Researcher: The surface in question is a patch of helices, loops and strands on a dehydrogenase from Actinomycetes, covered by a helical minibinder of 69 residues.

The target is: MTDGVNVPTDALRPLDAYVSGHATGDPAHFRDAFLPSAHIEGIRDGAFVSWPLDDYCALFTGSPAPDEQDRVRRLDSVEVHGTVATATMTLIHGPDTFTDVFLLVLVDGAWKIANKVYHRHAQAAV

The starting binder is: SRERTKEIIRKLAGEFKDEEVIRKLIELGESVMNEDKEKEERALEEALGLAEKEEVKLFLKKVKQMFIN

Here is the predicted structure of the unmutated complex.
Amino acid sequence: MTDGVNVPTDALRPLDAYVSGHATGDPAHFRDAFLPSAHIEGIRDGAFVSWPLDDYCALFTGSPAPDEQDRVRRLDSVEVHGTVATATMTLIHGPDTFTDVFLLVLVDGAWKIANKVYHRHAQAAV
Amino acid sequence: SRERTKEIIRKLAGEFKDEEVIRKLIELGESVMNEDKEKEERALEEALGLAEKEEVKLFLKKVKQMFIN
């Protein structure tokens, strides 16, 4: 157990905020979770897509998605290395399963997501 | 799942009387079942472009939110 330093639970806070953003549809949670300079990036339909945080936040309505009760979000791994960390989550949103990969950084005493990249898998099994 | 997502889309489409928006939501459901992501995005964006009432625009934005990670 790491003692008195960047414990894994502190690094989980922006990931919890990220989940709350999706669960509520309130982009304030994403602004708490991400650095203002963050981008959300992946391949969609064969093309590289990069959303600045403001564009990402604009995709949310202020209320949960219509399928929220069917959604799954699971933290798969977290690895902390001093003031940086990596994390991986599995999301089932709509017809898709995603692997989200996060770069985290400790800035001014708070852990933030510096970038999220993702892979969209073609289908959810059920 | 694809089937569950199509069911939700179809149910939501039944809440509106705008024939063109309904048609695009049906196309969206079909695209989901066929795993045609290009057509999914197109159907959603076309429906959003056809919507004139703010109520309908907000509703379509909620539908779009289902596909976002």

What lies against what?

Modeller: The binder's first and fourth helices cover the target loops around P66 and P95, and its C-terminus reaches in among target Y18, H22, Y56 and K116. The structures are models, and whether an edit strengthens, weakens or maintains binding is decided by computation, not measurement. Each mutant is compared with the parent sequence, meaning the best binder so far.

Researcher: Take the binder edits E38H, K61Y and N69S together. E38 sits near the like-charged target D45. K61 lies against target L59 and T61 and hydrogen-bonds to the A58 backbone. The terminal N69 bonds to target Y18, H22, Y56 and K116 through its backbone, and also to R44 and D100.

Modeller: Computed binding holds about level, so the parent sequence stays. H38 bonds to target D45, Y61 makes only glancing contact, and S69 keeps the backbone bonds and the link to target D100. Binder E40 and E41 also gain salt bridges. Gains and losses may cancel.

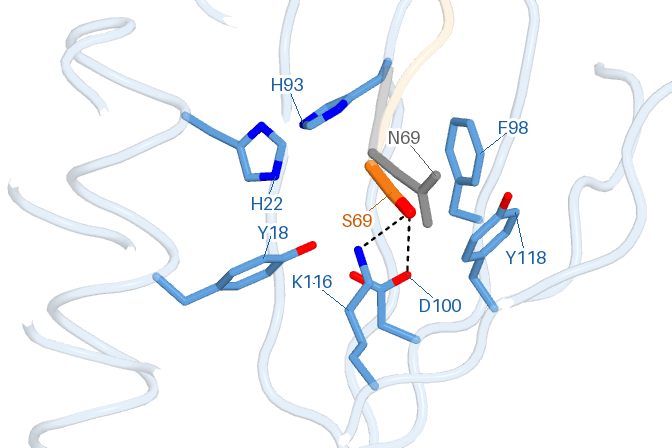
N69S near target Y18, H22, D100 and K116, with the old side chain gray, the new one orange and target residues blue. The close-ups each come from a single predicted structure, whose polar contacts are dashed; the text follows the consensus of the predictions, so the two can differ.

Researcher: What about L58F? That leucine, in the fourth helix, rests against target T61.

Modeller: It ranks about the same and is not kept. Phenylalanine covers the same threonine, apparently with no benefit from its extra size.

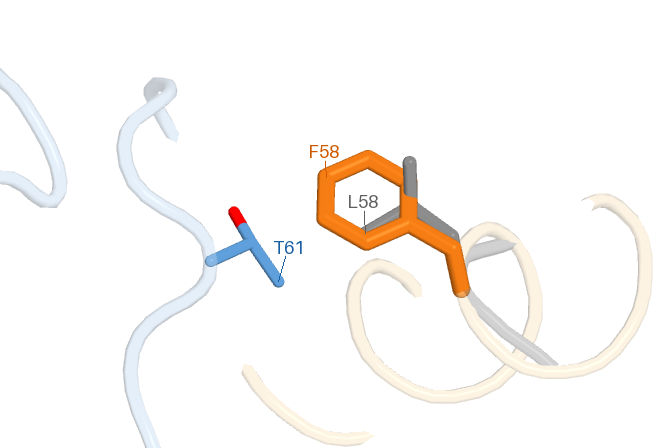
L58F beside target T61.

Researcher: Now L58S, M66H and I68L. L58 touches target T61. M66 lies across target P66 and D67, its backbone bonded to R71 and G94. I68 contacts target L59 and F60, its backbone bonded to H93.

Modeller: This mutant ranks far worse, and the model cannot place it reliably. Losing nonpolar contact is a plausible cause, but the three edits cannot be separated here.

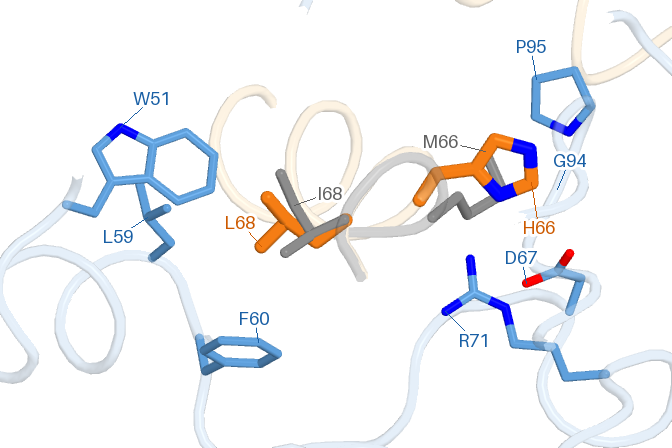
I68L and M66H with target L59, F60, D67, R71 and G94.

Researcher: And S1W, E35Y and M66Y? S1 grazes target G94 and P95, the loop residue E35 touches target Q123, and M66 covers target P66 and D67.

Modeller: Computed binding goes down. W1 settles against target G94, P95 and Q123, while Y35 has no lasting contact. Y66 shifts toward target P95, losing the contact with P66 and the backbone bond to G94. Binder T5 and V32 also leave target P95, so the new rings may crowd that loop.

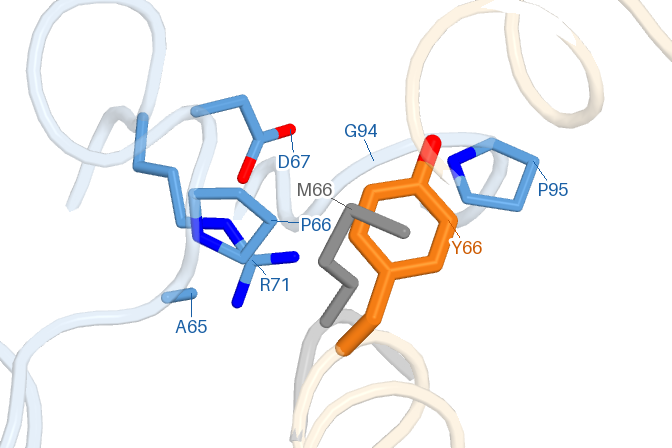
M66Y among target P66, D67, R71, G94 and P95.

Researcher: What does M66H do alone, replacing the methionine that lies on target P66 and D67?

Modeller: Computed binding drops steeply, with no trustworthy pose. This edit is therefore enough to account for the earlier triple mutant that contained it. A flexible, nonpolar methionine probably fits between these loops in a way that a rigid, polar ring cannot.

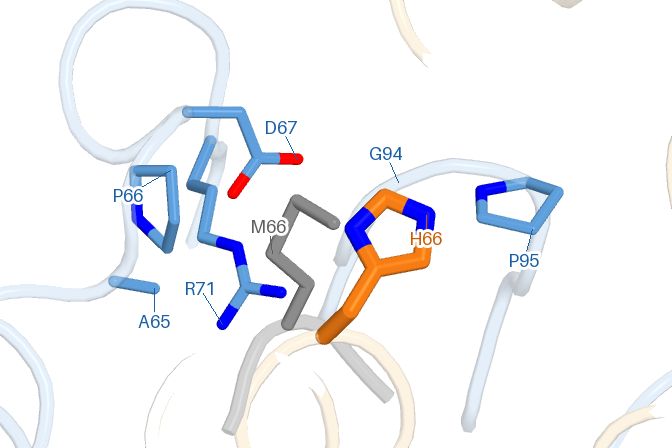
M66H between target P66, D67, G94 and P95.

Researcher: Consider K62V, Q65F and I68F. K62 touches target T61 and P66. Q65 lies against target F60 and A65 and hydrogen-bonds to T61, S63 and R71. I68 contacts target L59 and F60.

Modeller: The mutant ranks far worse, and its placement is uncertain. Phenylalanine cannot make glutamine's side-chain hydrogen bonds, and two new rings may not fit, though no single edit can be blamed.

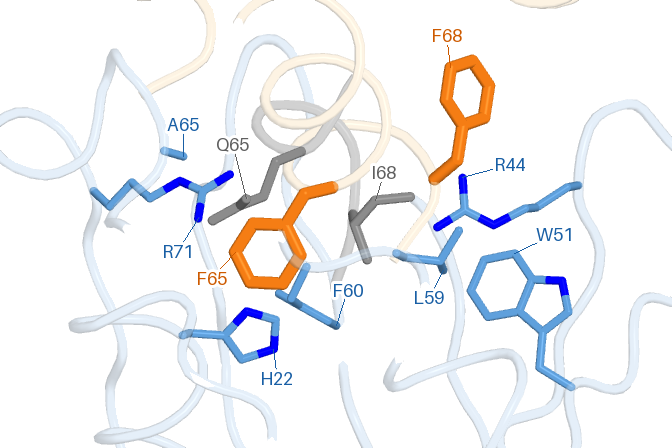
Q65F and I68F near target W51, L59, F60 and A65, with the mutant laid onto the parent sequence's pose.

Researcher: How about T5I, where the first helix meets target P95?

Modeller: There is no real change in computed binding, and threonine stays. Isoleucine reaches target D67 and G94 as well as P95, so a wider contact need not rank better.

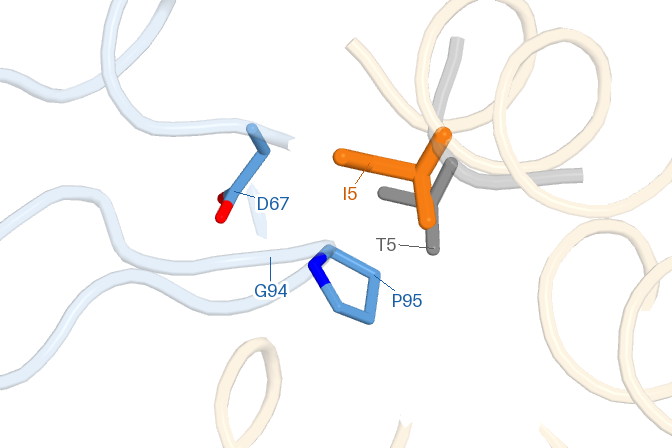
T5I beside target D67, G94 and P95.

Researcher: What happens with N69H? Besides its backbone bonds, the asparagine bonds to target R44 and D100 and lies against F98 and Y118.

Modeller: Computed binding falls sharply. Histidine still touches both rings, but the bonds to target Y18, H22, R44 and D100 disappear, as does the one from binder M66 to target G94. Serine kept the backbone bonds here, which suggests that a larger side chain unseats the terminus, whose carboxylate probably makes those bonds.

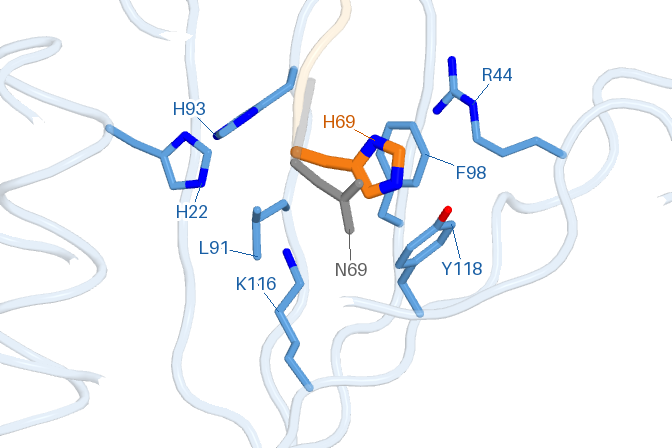
N69H among target H22, R44, F98, K116 and Y118.

Researcher: Then K61R. The lysine bonds to the target A58 backbone and leans on L59 and T61.

Modeller: The ranking is essentially unchanged, so lysine stays. Arginine bonds to the backbone of target A58 and F60 and touches T61, but loses L59. Either long, basic side chain seems able to serve these carbonyls.

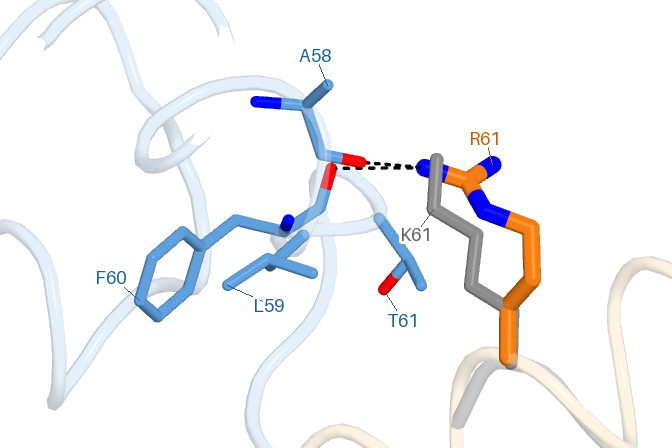
K61R alongside target A58, L59, F60 and T61.

Researcher: And L12M, where the first helix touches target P66?

Modeller: It ranks level with the parent sequence, which is retained. Methionine touches the same proline, presumably offering an equivalent nonpolar surface.

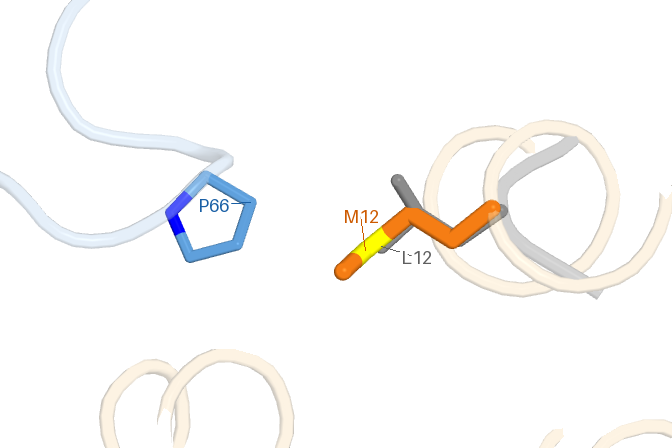
L12M next to target P66.

Researcher: E38Y replaces the third-helix glutamate close to the negative charge of target D45. How does it fare?

Modeller: Computed binding stays about where it was, and the edit is not adopted. Tyrosine rests against target D45. Since the mutant with histidine here was also level, the repulsion probably costs little.

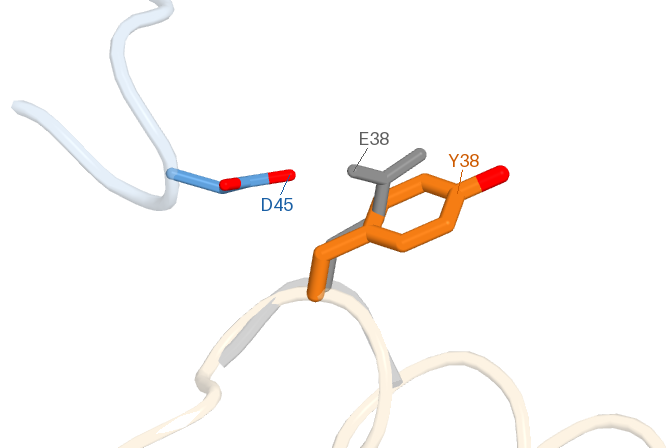
E38Y near target D45.

Researcher: What about R4I? This first-helix arginine lies against target D70 and forms a salt bridge with it.

Modeller: It ranks much the same, and arginine stays. Isoleucine keeps touching target D70 without a charge, so the salt bridge appears dispensable.

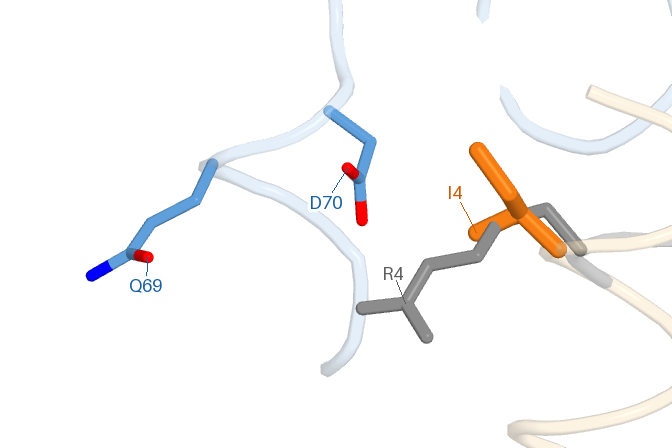
R4I with target Q69 and D70.

Researcher: Take R4E, K64I and I68S together. R4 pairs with target D70, K64 brushes target L59, and I68 sits against target L59 and F60.

Modeller: This mutant ranks worse. E4 and I64 make no persistent contact, S68 keeps only its backbone bond to target H93, and binder K61 loses target A58 and L59. Both a like charge facing target D70 and the missing nonpolar bulk at binder position 68 could contribute.

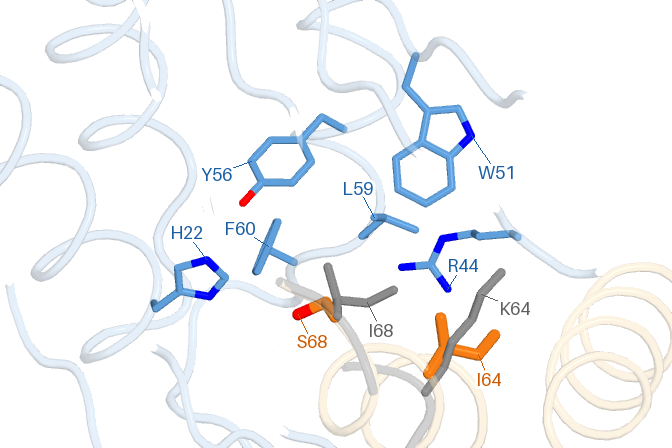
I68S and K64I near target W51, Y56, L59 and F60.

Researcher: And F59Y? This fourth-helix phenylalanine has no regular contact with the target.

Modeller: Computed binding goes up, and the mutant becomes the parent sequence. Tyrosine makes no regular contact either, so the interface does not explain the gain. The hydroxyl might help the binder's own structure.

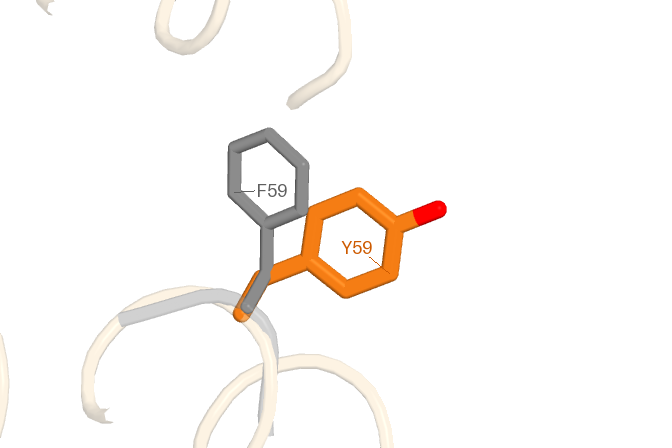
F59Y, with no target residue close enough to draw.

Researcher: On that background, what does E3F do? The glutamate, in the first helix, just grazes target V126.

Modeller: Computed binding goes down. Phenylalanine finds no stable partner. Binder K37 gains contacts, but binder R4 loses target D70 and binder T5 loses a bond to the target G94 backbone, suggesting that the first helix shifts.

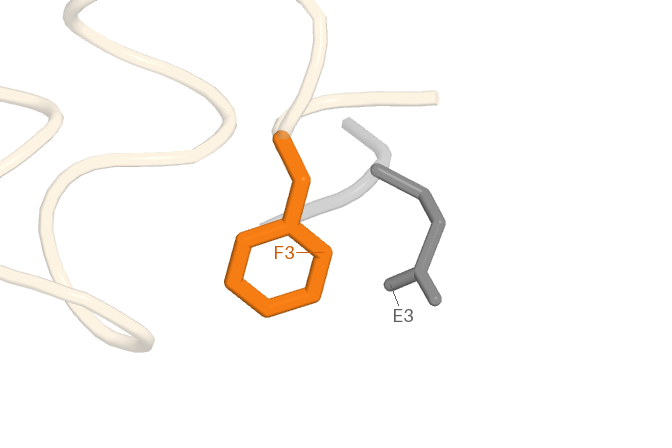
E3F, with the parent binder laid onto the new pose and no target residue close enough to draw.

Researcher: How about F67M, at the end of the fourth helix, where the ring lies on target P95?

Modeller: It ranks worse. Methionine only skims target R44, R71, P95 and F98. Aromatic rings stack well against proline, and a flexible chain probably cannot replace that flat face.

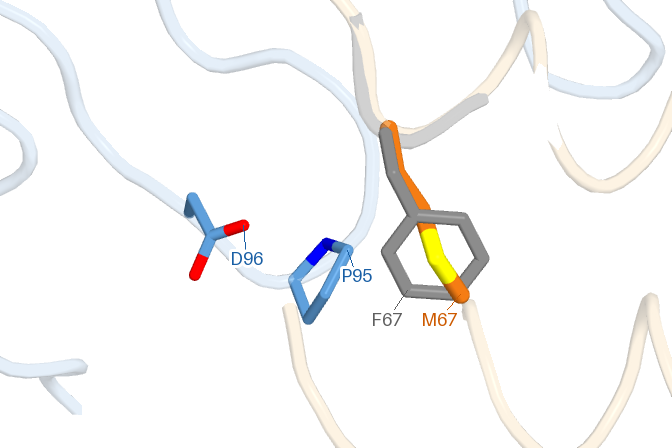
F67M beside target P95 and D96.

Researcher: What of R4H, changing the arginine that pairs with target D70?

Modeller: Here computed binding goes down, although histidine touches target D70 and hydrogen-bonds to it. Losing the charge is an incomplete explanation, because isoleucine was tolerated in the earlier parent sequence. The contacts leave the difference unresolved.

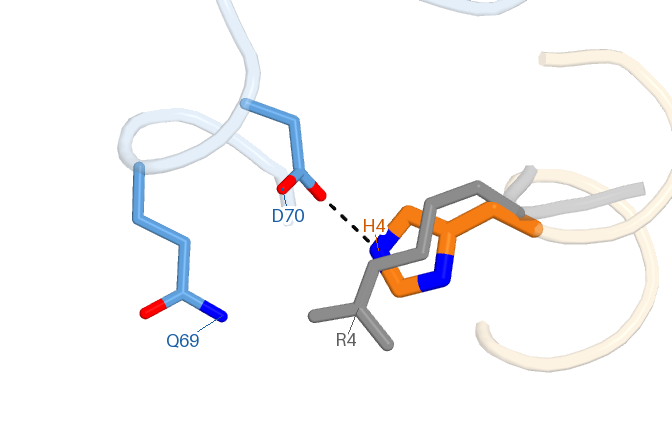
R4H with target Q69 and D70.

Researcher: And L58E, at the leucine resting on target T61?

Modeller: The mutant ranks below the parent sequence. Glutamate loses that contact, and binder K61 comes away from target L59. With phenylalanine tolerated earlier, the position seems to prefer a nonpolar side chain.

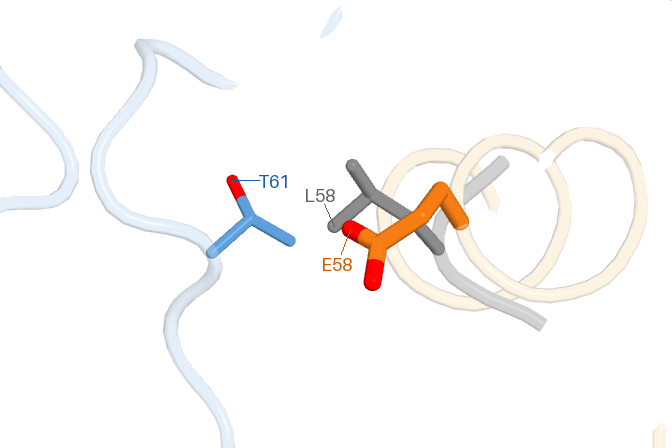
L58E near target T61.

Researcher: Consider K11E in the first helix, A47V in the third and E52D in a loop. None of the old residues is in sustained contact with the target.

Modeller: Computed binding goes up by a large margin, and all three edits are carried forward. The new residues also stay off the target. Binder E35 now forms a salt bridge with target R120, though it also lies against the like-charged D45. Binder K37 loses its salt bridge to target D96, and binder T5 and V32 lose contacts with target G94 and P95, respectively. These exchanges do not clearly explain the gain. A subtle change in the binder's shape or charge is possible, and no edit can take individual credit.

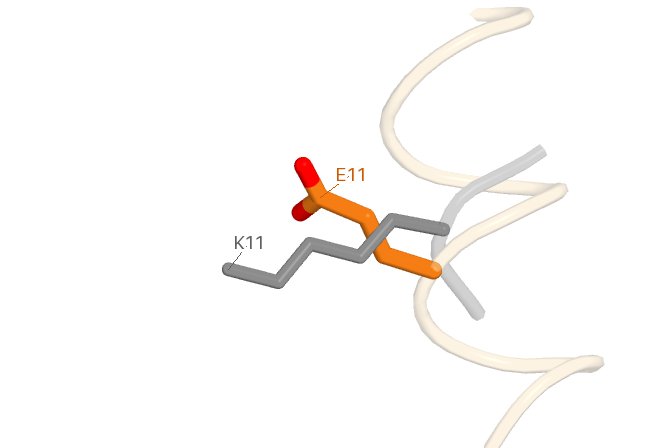
K11E, with no target residue close enough to draw.

Researcher: Which binder comes out best overall?

Modeller: The one carrying K11E, A47V, E52D and F59Y. It ranks far better than the start, and its interface is predicted with confidence.

Its sequence is: SRERTKEIIRELAGEFKDEEVIRKLIELGESVMNEDKEKEERALEEVLGLADKEEVKLYLKKVKQMFIN

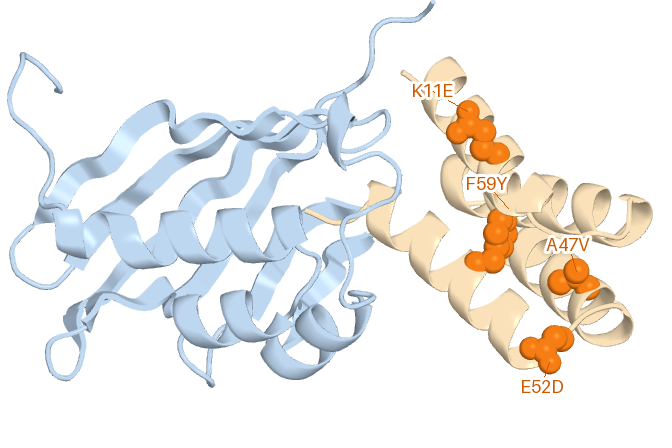
The whole final complex, with the target pale blue, the binder pale orange and the side chains that differ from the start as orange spheres.

Researcher: So what does this target want from a binder?

Modeller: The predictions favor an interface carried by binder positions 65 to 69. Q65 hydrogen-bonds to the target loop at T61 and S63, the flexible M66 covers target P66 and D67, and the aromatic F67 lies on target P95. I68 supplies nonpolar bulk against target W51, L59 and F60, although it and Q65 were only changed alongside other residues. Position 69 suits a small polar residue that lets the terminus reach target Y18, H22, Y56 and K116.

Around that core, the models favor a nonpolar side chain at binder position 58 and accept lysine or arginine at 61, with some freedom at 5, 12 and 38. They argue against histidine at 4, 66 or 69, methionine at 67, glutamate at 58 and phenylalanine at 3. Extra contacts alone bring no predicted gain, and both improvements come from edits outside the contact surface, so the rest of the binder is worth exploring while its C-terminal segment stays intact.